# A minibinder against phosphoglycerate mutase

The target is a phosphoglycerate mutase from Pseudomonadota: MARLHPRLLEALNLLPQDKPVHLLTRHSVRELAKNGFADYRLPLTPEGIDMAREWGGRLARPVDAFFSSPVGRCVNTAKAMAEGARKAGLLEAIPEITTDTTLVEPGCYVEDLNQVGPTFLKMGAFKFINRHLQQPFDGMLSPAEGRAKLARYLGEREPAPGHLNVHVTHDTILAVLVAELHGHRRITEDDWPWMMEGLWLWFSGGQLHWVWRGDHGHRALGN

The starting binder has 64 residues: MSDYDLDYLLPRLDPPARREYRRYRRYARRHPDKAKIKFIRDPFGKIISDIFEIDYDPDDDDDD

The predicted pose of the binder on its target:
């Protein structure tokens, strides 16, 4: 049985009550790929839908909007979360889910997709993301440049003060972002984002703030 | 694999990049000893990702 990361709920007590907040989350539990190649058509499992709905009802903030990778399981994660949020009174009506390619790999990190796309397949995800964290990589923005691009994406999509916007994405975008925020140049298996695991983000006093696994951090936006 | 969704992006590649993408996909299917799924698990043993790993060797790639 899949479960939410045990420290995911710890973040709720660390969030500012009077600021716009974003949740950047990996999609929920999906069927496994048979040959190691994820198919964009792989659906959420029934357990995955239930898990997303439950988590959506526990967000503890009014939710203004849902954004998603265009991949169907991400859209369906957002829909299930919205259903849970509505039942919990955090949302009045189920909104349309707005898709954005910033949230599908390589997303905020791409400079030239034609150089990156084949290389991503040639190296595999784990080698690719660790190489990306460690050295300049043709066709990719640096991890810091990608973070800055994502920060601009979020700033253009702010909810009301004290409210939440949800962005459903994929594991490698989230893994690289979290690693760079913490100054890590290497990702291990223990660092890997769980299904439905998310990074909380907000802006305050010229700083980007985050919570990951119960740890609050912040840094200047201009890095 | 992780959320390795480059097939969603395939139509957006120009023809040379699309050919390279398909070449590596064929290589992976023909070399199961070099193209493997790694499972990442939580502390309770549940799978949280199926990661595609590959040890591409151009000397073994006879897709011409």
């Amino acid at each position: 049985m899949a479960r939410l990361h045990p420290r995911l709920l710890e973040a709720l007590n660390l969030l500012p009550q009077d600021k716009p907040v974003h949740l950047l989350t990996r999609h929920s539990v999906r069927e496994l790929a048979k040959n190691g190649f994820a198919d964009y058509r792989l659906p959420l499992t029934p357990e995955g839908i239930d898990m997303a709905r439950e988590w959506g009802g526990r967000l503890a903030r009014p939710v203004d909007a849902f954004f998603s990778s265009p991949v169907g399981r991400c859209v369906n994660t957002a829909k299930a979360m919205a259903e849970g949020a509505r039942k919990a009174g955090l949302l009045e009506a189920i909104p349309e889910i707005t898709t954005d390619t910033t949230l599908v790999e390589p997303g905020c990190y791409v400079e030239d997709l034609n150089q990156v796309g084949p290389t991503f397949l040639k190296m595999g995800a784990f080698k690719f993301i660790n190489r990306h964290l460690q050295q300049p990589f043709d066709g990719m923005l640096s991890p810091a440049e990608g973070r800055a691009k994502l920060a601009r994406y979020l700033g253009e999509r702010e909810p009301a003060p004290g409210h939440l916007n949800v962005h459903v994405t994929h594991d490698t975008i989230l893994a690289v972002l979290v690693a760079e925020l913490h100054g890590h140049r290497r990702i291990t298996e223990d660092d890997w984002p769980w299904m439905m695991e998310g990074l909380w983000l907000w802006f305050s006093g010229g700083q980007l703030h985050w919570v990951w696994r119960g740890d609050h951090g912040h840094r200047a936006l201009g890095n | 694999m992780s959320d390795y969704d480059l097939d969603y992006l395939l139509p957006r590649l120009d023809p040379p990049a699309r050919r390279e993408y398909r070449r590596y996909r064929r290589y992976a299917r023909r070399h199961p000893d070099k193209a493997k799924i790694k499972f990442i698990r939580d502390p309770f043993g549940k799978i949280i990702s199926d990661i595609f790993e590959i040890d591409y060797d151009p000397d073994d790639d006879d897709d011409d």

The site combines a largely nonpolar helical stretch of the target, from L113 to K127, with loops carrying R30, L32, F37, W192 and W194. The binder meets it with an N-terminal loop, a helix and two strands joined by another loop. All structures and binding outcomes here come from prediction, and none has been measured.

Each design makes swaps in the binder and is compared with the parent sequence, the best one so far.

## The binder's loops and second strand

D3→E + P43→N is predicted to weaken binding greatly. In the parent, binder D3 forms salt bridges with the target's R26 and R30, while binder P43 rests against target W194. The variant cannot be placed reliably, so its contacts are unknown. A longer acid may fit poorly, or the loop may need proline's rigidity.

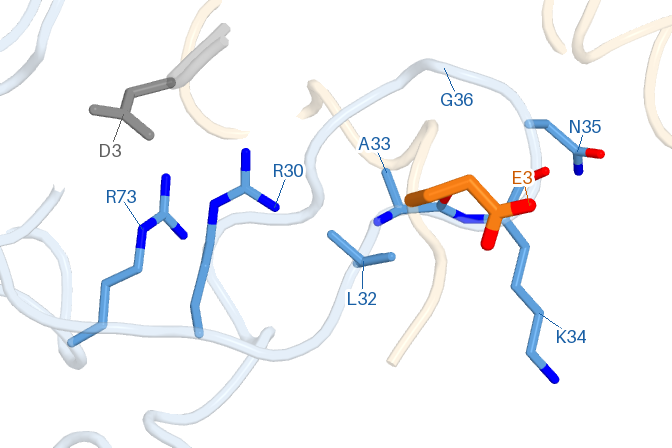
D3→E laid onto the earlier pose near target R30, L32 and R73, with the old side chain gray, the new one orange and target residues blue. Here and below, any dashes link polar atoms that lie close in one sampled model; the text follows the consensus of the predictions, so the two can differ.

D14→L + D50→W is also predicted to weaken binding. In its loop, L14 keeps the backbone hydrogen bond to target N114 but loses the side-chain one. On the second strand, W50 still touches target L32 but gives up the salt bridge to R30 and the hydrogen bond to A33's backbone. Both swaps remove a well-paired carboxylate, and either could be responsible.

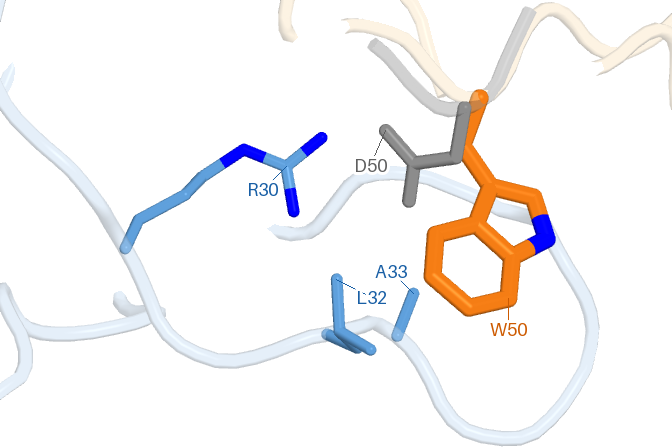
D50→W beside target R30, L32 and A33.

D7→E leaves predicted binding about the same. This loop aspartate has no persistent partner, and the longer glutamate only grazes target Y40. The starting sequence remains the parent.

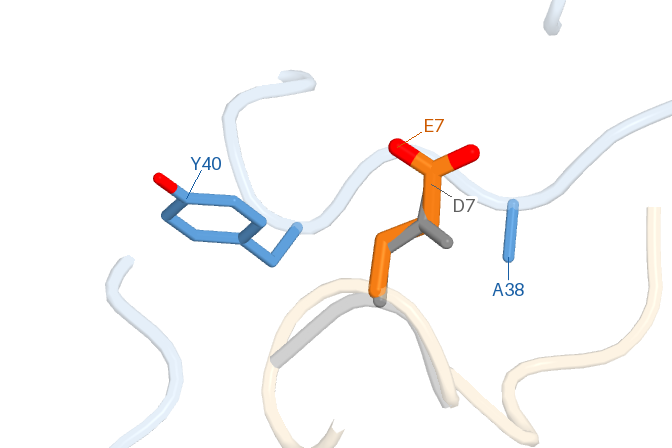
D7→E near target A38 and Y40.

L6→R + K46→E is predicted to strengthen binding, and both swaps are carried forward. The pose shifts: binder position 6 leaves target F120 for R41, and D3 loses its salt bridge to R30. In the loop between the strands, E46 retains lysine's contact with target M1 and adds a hydrogen bond to its backbone. Binder I51 also gains target G124 and A125. This design alone cannot apportion the credit.

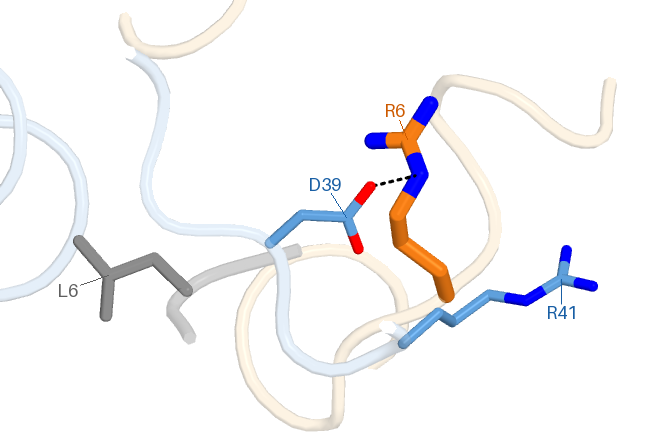
L6→R near target D39 and R41, with the old binder laid onto the new pose.

With I47→T + I48→S, binding is predicted to weaken sharply. The binder's isoleucines lie against target L32 and the W192/W194 pair, respectively. T47 lets go of L32. S48 keeps W194 but loses W192, and trades a backbone hydrogen bond to target R26 for one to M195. Small polar side chains probably cover this greasy surface too poorly.

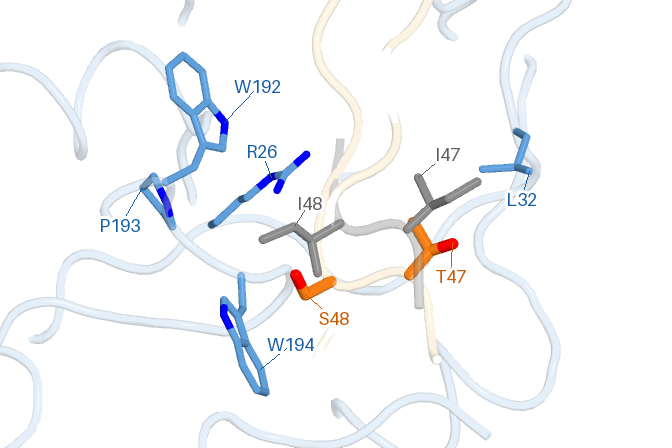
I47→T + I48→S among target R26, L32, W192 and W194.

## The helix, first strand and N-terminal loop

R25→M makes no appreciable difference to predicted binding and is not kept. On the binder's helix, arginine touches target F37 and L121, whereas methionine touches only F37. The positive charge appears dispensable here.

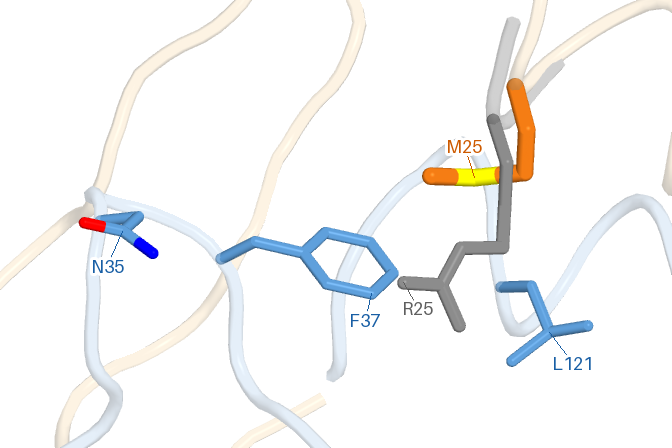
R25→M beside target N35, F37 and L121.

I40→W + I51→L is predicted to weaken binding severely. In the parent, these binder residues, one on each strand, both contact target W192, with I40 also against E189 and I51 against G124, A125 and F126. The variant has no trustworthy pose. Tryptophan may crowd the shared patch, and leucine branches differently from isoleucine, but the effects cannot be separated.

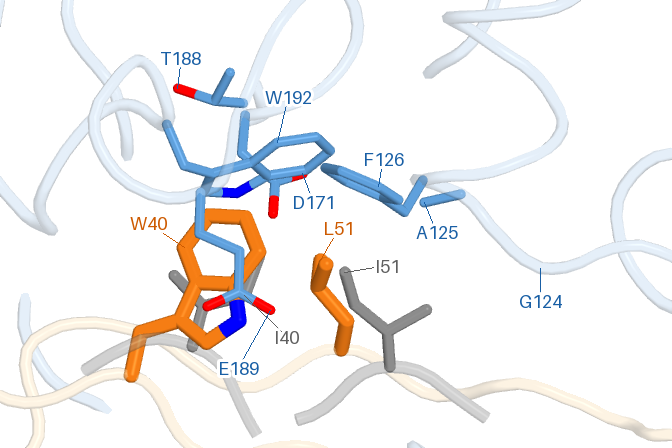
I40→W + I51→L near target A125, F126, E189 and W192.

For R6→Y, predicted binding is essentially unchanged. The binder's arginine touches target R41, while the tyrosine finds no lasting partner, so that contact seems to be worth little.

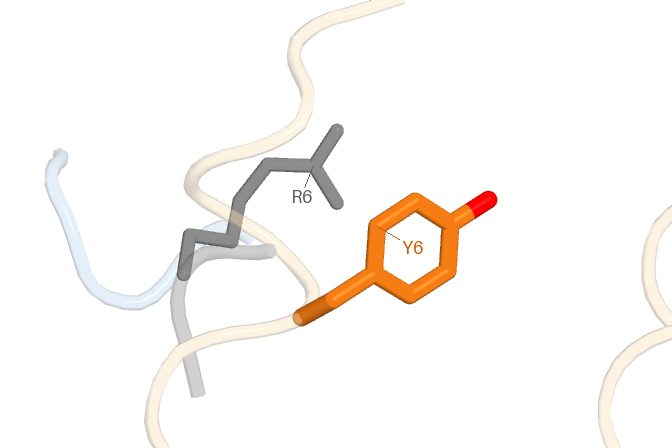
R6→Y, with the old binder laid onto the new pose and no target residue close enough to draw.

Y24→Q + F39→Y is predicted to weaken binding. From the binder's helix, Y24 spreads over target P118, L121 and K122. Glutamine adds a hydrogen bond to P118's backbone but loses L121. On the first strand, either ring at position 39 merely brushes target E189. The lost nonpolar cover is a plausible cause, though the added hydroxyl at 39 may also matter.

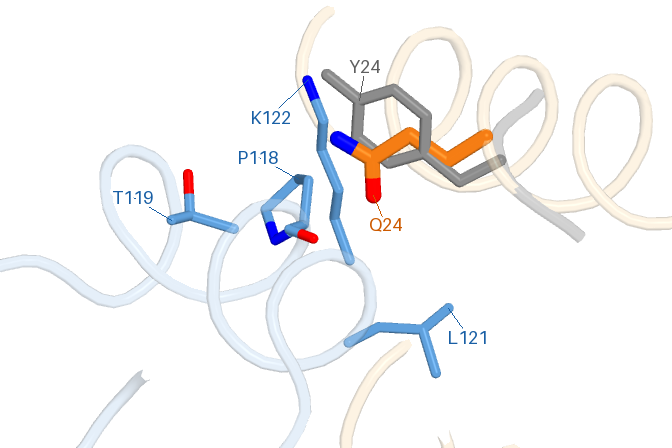
Y24→Q against target P118, L121 and K122.

R6→G has no clear effect on predicted binding, so arginine stays. Glycine drops the contact with target R41, as tyrosine does. That tolerance suggests the earlier gain owes more to K46→E, or to removing leucine, than to arginine itself.

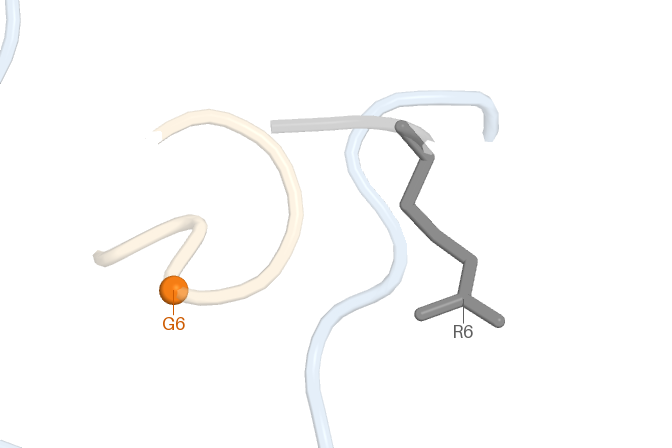
R6→G, with the old binder laid onto the new pose and no target residue near enough to show.

Y4→E + K38→R is predicted to strengthen binding and becomes the parent sequence. Neither residue at loop position 4 holds on to the target in this pose. On the first strand, R38 preserves lysine's contact with target F126 and its salt bridge to E189, although it comes near the positive K127. Arginine's broad, flat head may suit an aromatic and an acidic neighbor, but the contacts do not show which swap helps.

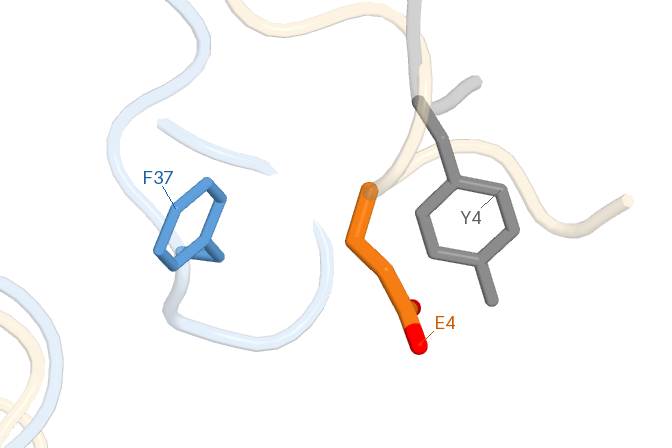
Y4→E near target F37.

## The strand faces and their flanks

F52→L, alone, is predicted to strengthen binding and is carried forward. On the second strand, leucine meets the same target residues as phenylalanine, G36 and F37. Farther away, binder R6 gains contact with target D39 and a backbone hydrogen bond to Y40, and binder M1 reaches target R41. The smaller side chain may let the binder settle more comfortably against this loop.

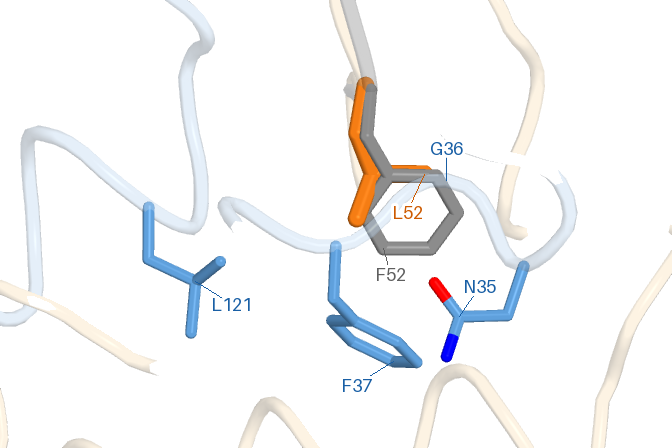
F52→L among target N35, G36, F37 and L121.

Predicted binding holds roughly level with D14→N + E20→L, and the pair is set aside. Binder N14 retains the backbone hydrogen bond to target N114 without the side-chain one, and L20 on the helix touches target P118 as glutamate does. Unless the effects cancel, neither charge is essential. Because L14 loses the same bond, suspicion for that earlier setback leans toward D50→W.

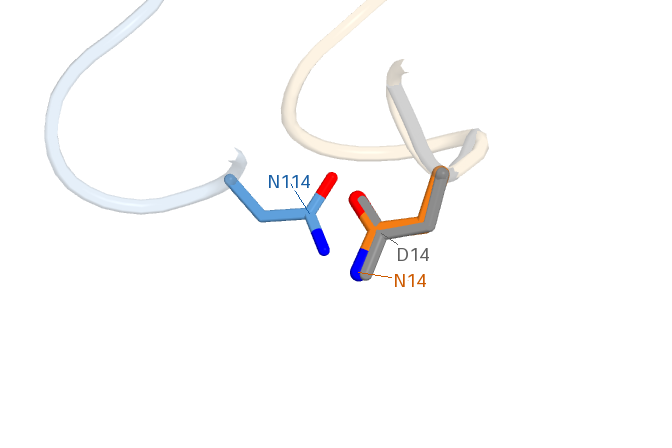
D14→N beside target N114.

R38→E + F39→Y is predicted to weaken binding. Binder E38 loses both target F126 and the salt bridge to E189, as one might expect when an acid replaces that glutamate's positive partner. Y39 again only skims E189. Charge reversal is the natural explanation, but F39→Y appears in both weakened designs and is never tried alone.

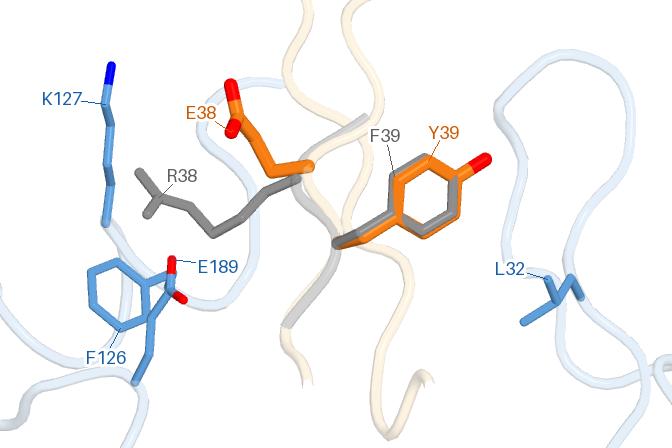
R38→E + F39→Y near target F126, K127 and E189.

A17→N + I51→L is likewise predicted to weaken binding. On the helix, N17 keeps alanine's contacts with target N114 and P118, but nearby binder D14 loses its side-chain hydrogen bond to N114. L51 still meets target A125, F126 and W192 but loses G124. Both designs containing I51→L fare worse, which hints that isoleucine's shape matters, although each includes another swap.

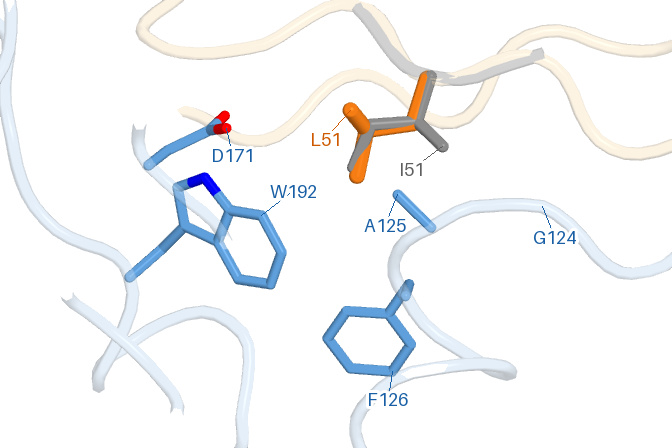
I51→L among target G124, A125, F126 and W192.

With D7→A + E53→Q, the change is again predicted to weaken binding. Binder position 7 stays at the fringe, near target Y40. On the second strand, Q53 still touches target K127 but cannot form glutamate's salt bridge. That is the most direct explanation, though binder R6 also loses its hold on target D39 and Y40.

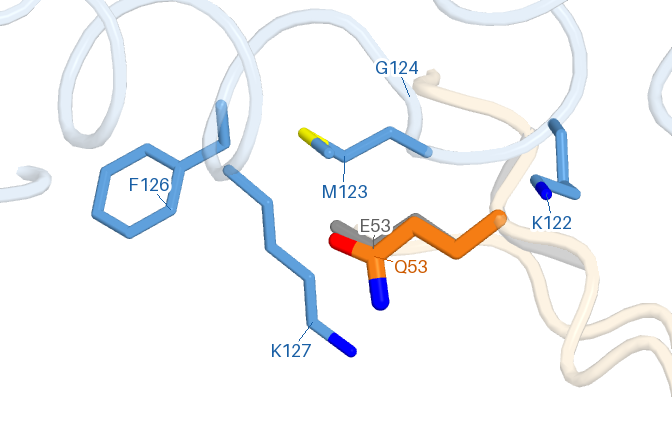
E53→Q beside target K122, F126 and K127.

## The assembled interface

The best design carries Y4→E + L6→R + K38→R + K46→E + F52→L. It is predicted to bind far more strongly than the starting sequence, with a confidently modelled interface.

Its sequence is: MSDEDRDYLLPRLDPPARREYRRYRRYARRHPDKAKIRFIRDPFGEIISDILEIDYDPDDDDDD

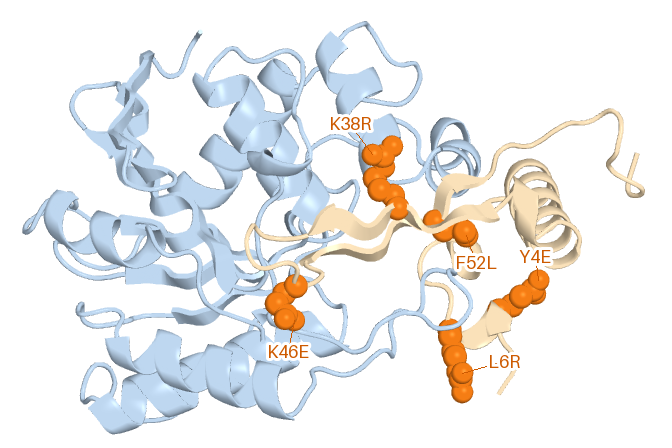
The final complex, with the target pale blue, the binder pale orange and side chains that differ from the start as orange spheres.

## What this target wants

The predictions favor a nonpolar center on the binder's strands and their connecting loop: I40, I48 and I51 around target W192, P43 and I48 against W194, and I47 against L32. Leucine is preferred to phenylalanine at binder position 52, beside target F37, and this is the only gain traced to a single swap. On the helix, the favored designs keep Y24 over target P118 and K122.

Around that center, they favor complementary polar groups: binder R38 for target E189, D50 for R30, E53 for K127, and E46 for the backbone of M1. Binder positions 6 and 25 look tolerant, as does 7 to another acid, and 14 and 20 accept neutral residues together.

The predictions argue against small polar residues at 47 and 48, tryptophan at 40 or 50, leucine at 51, an acid at 38, glutamine at 24 or 53, tyrosine at 39, and changing D3 and P43 together. All these warnings come from paired swaps, so each is firmer for the combination tried than for any one residue.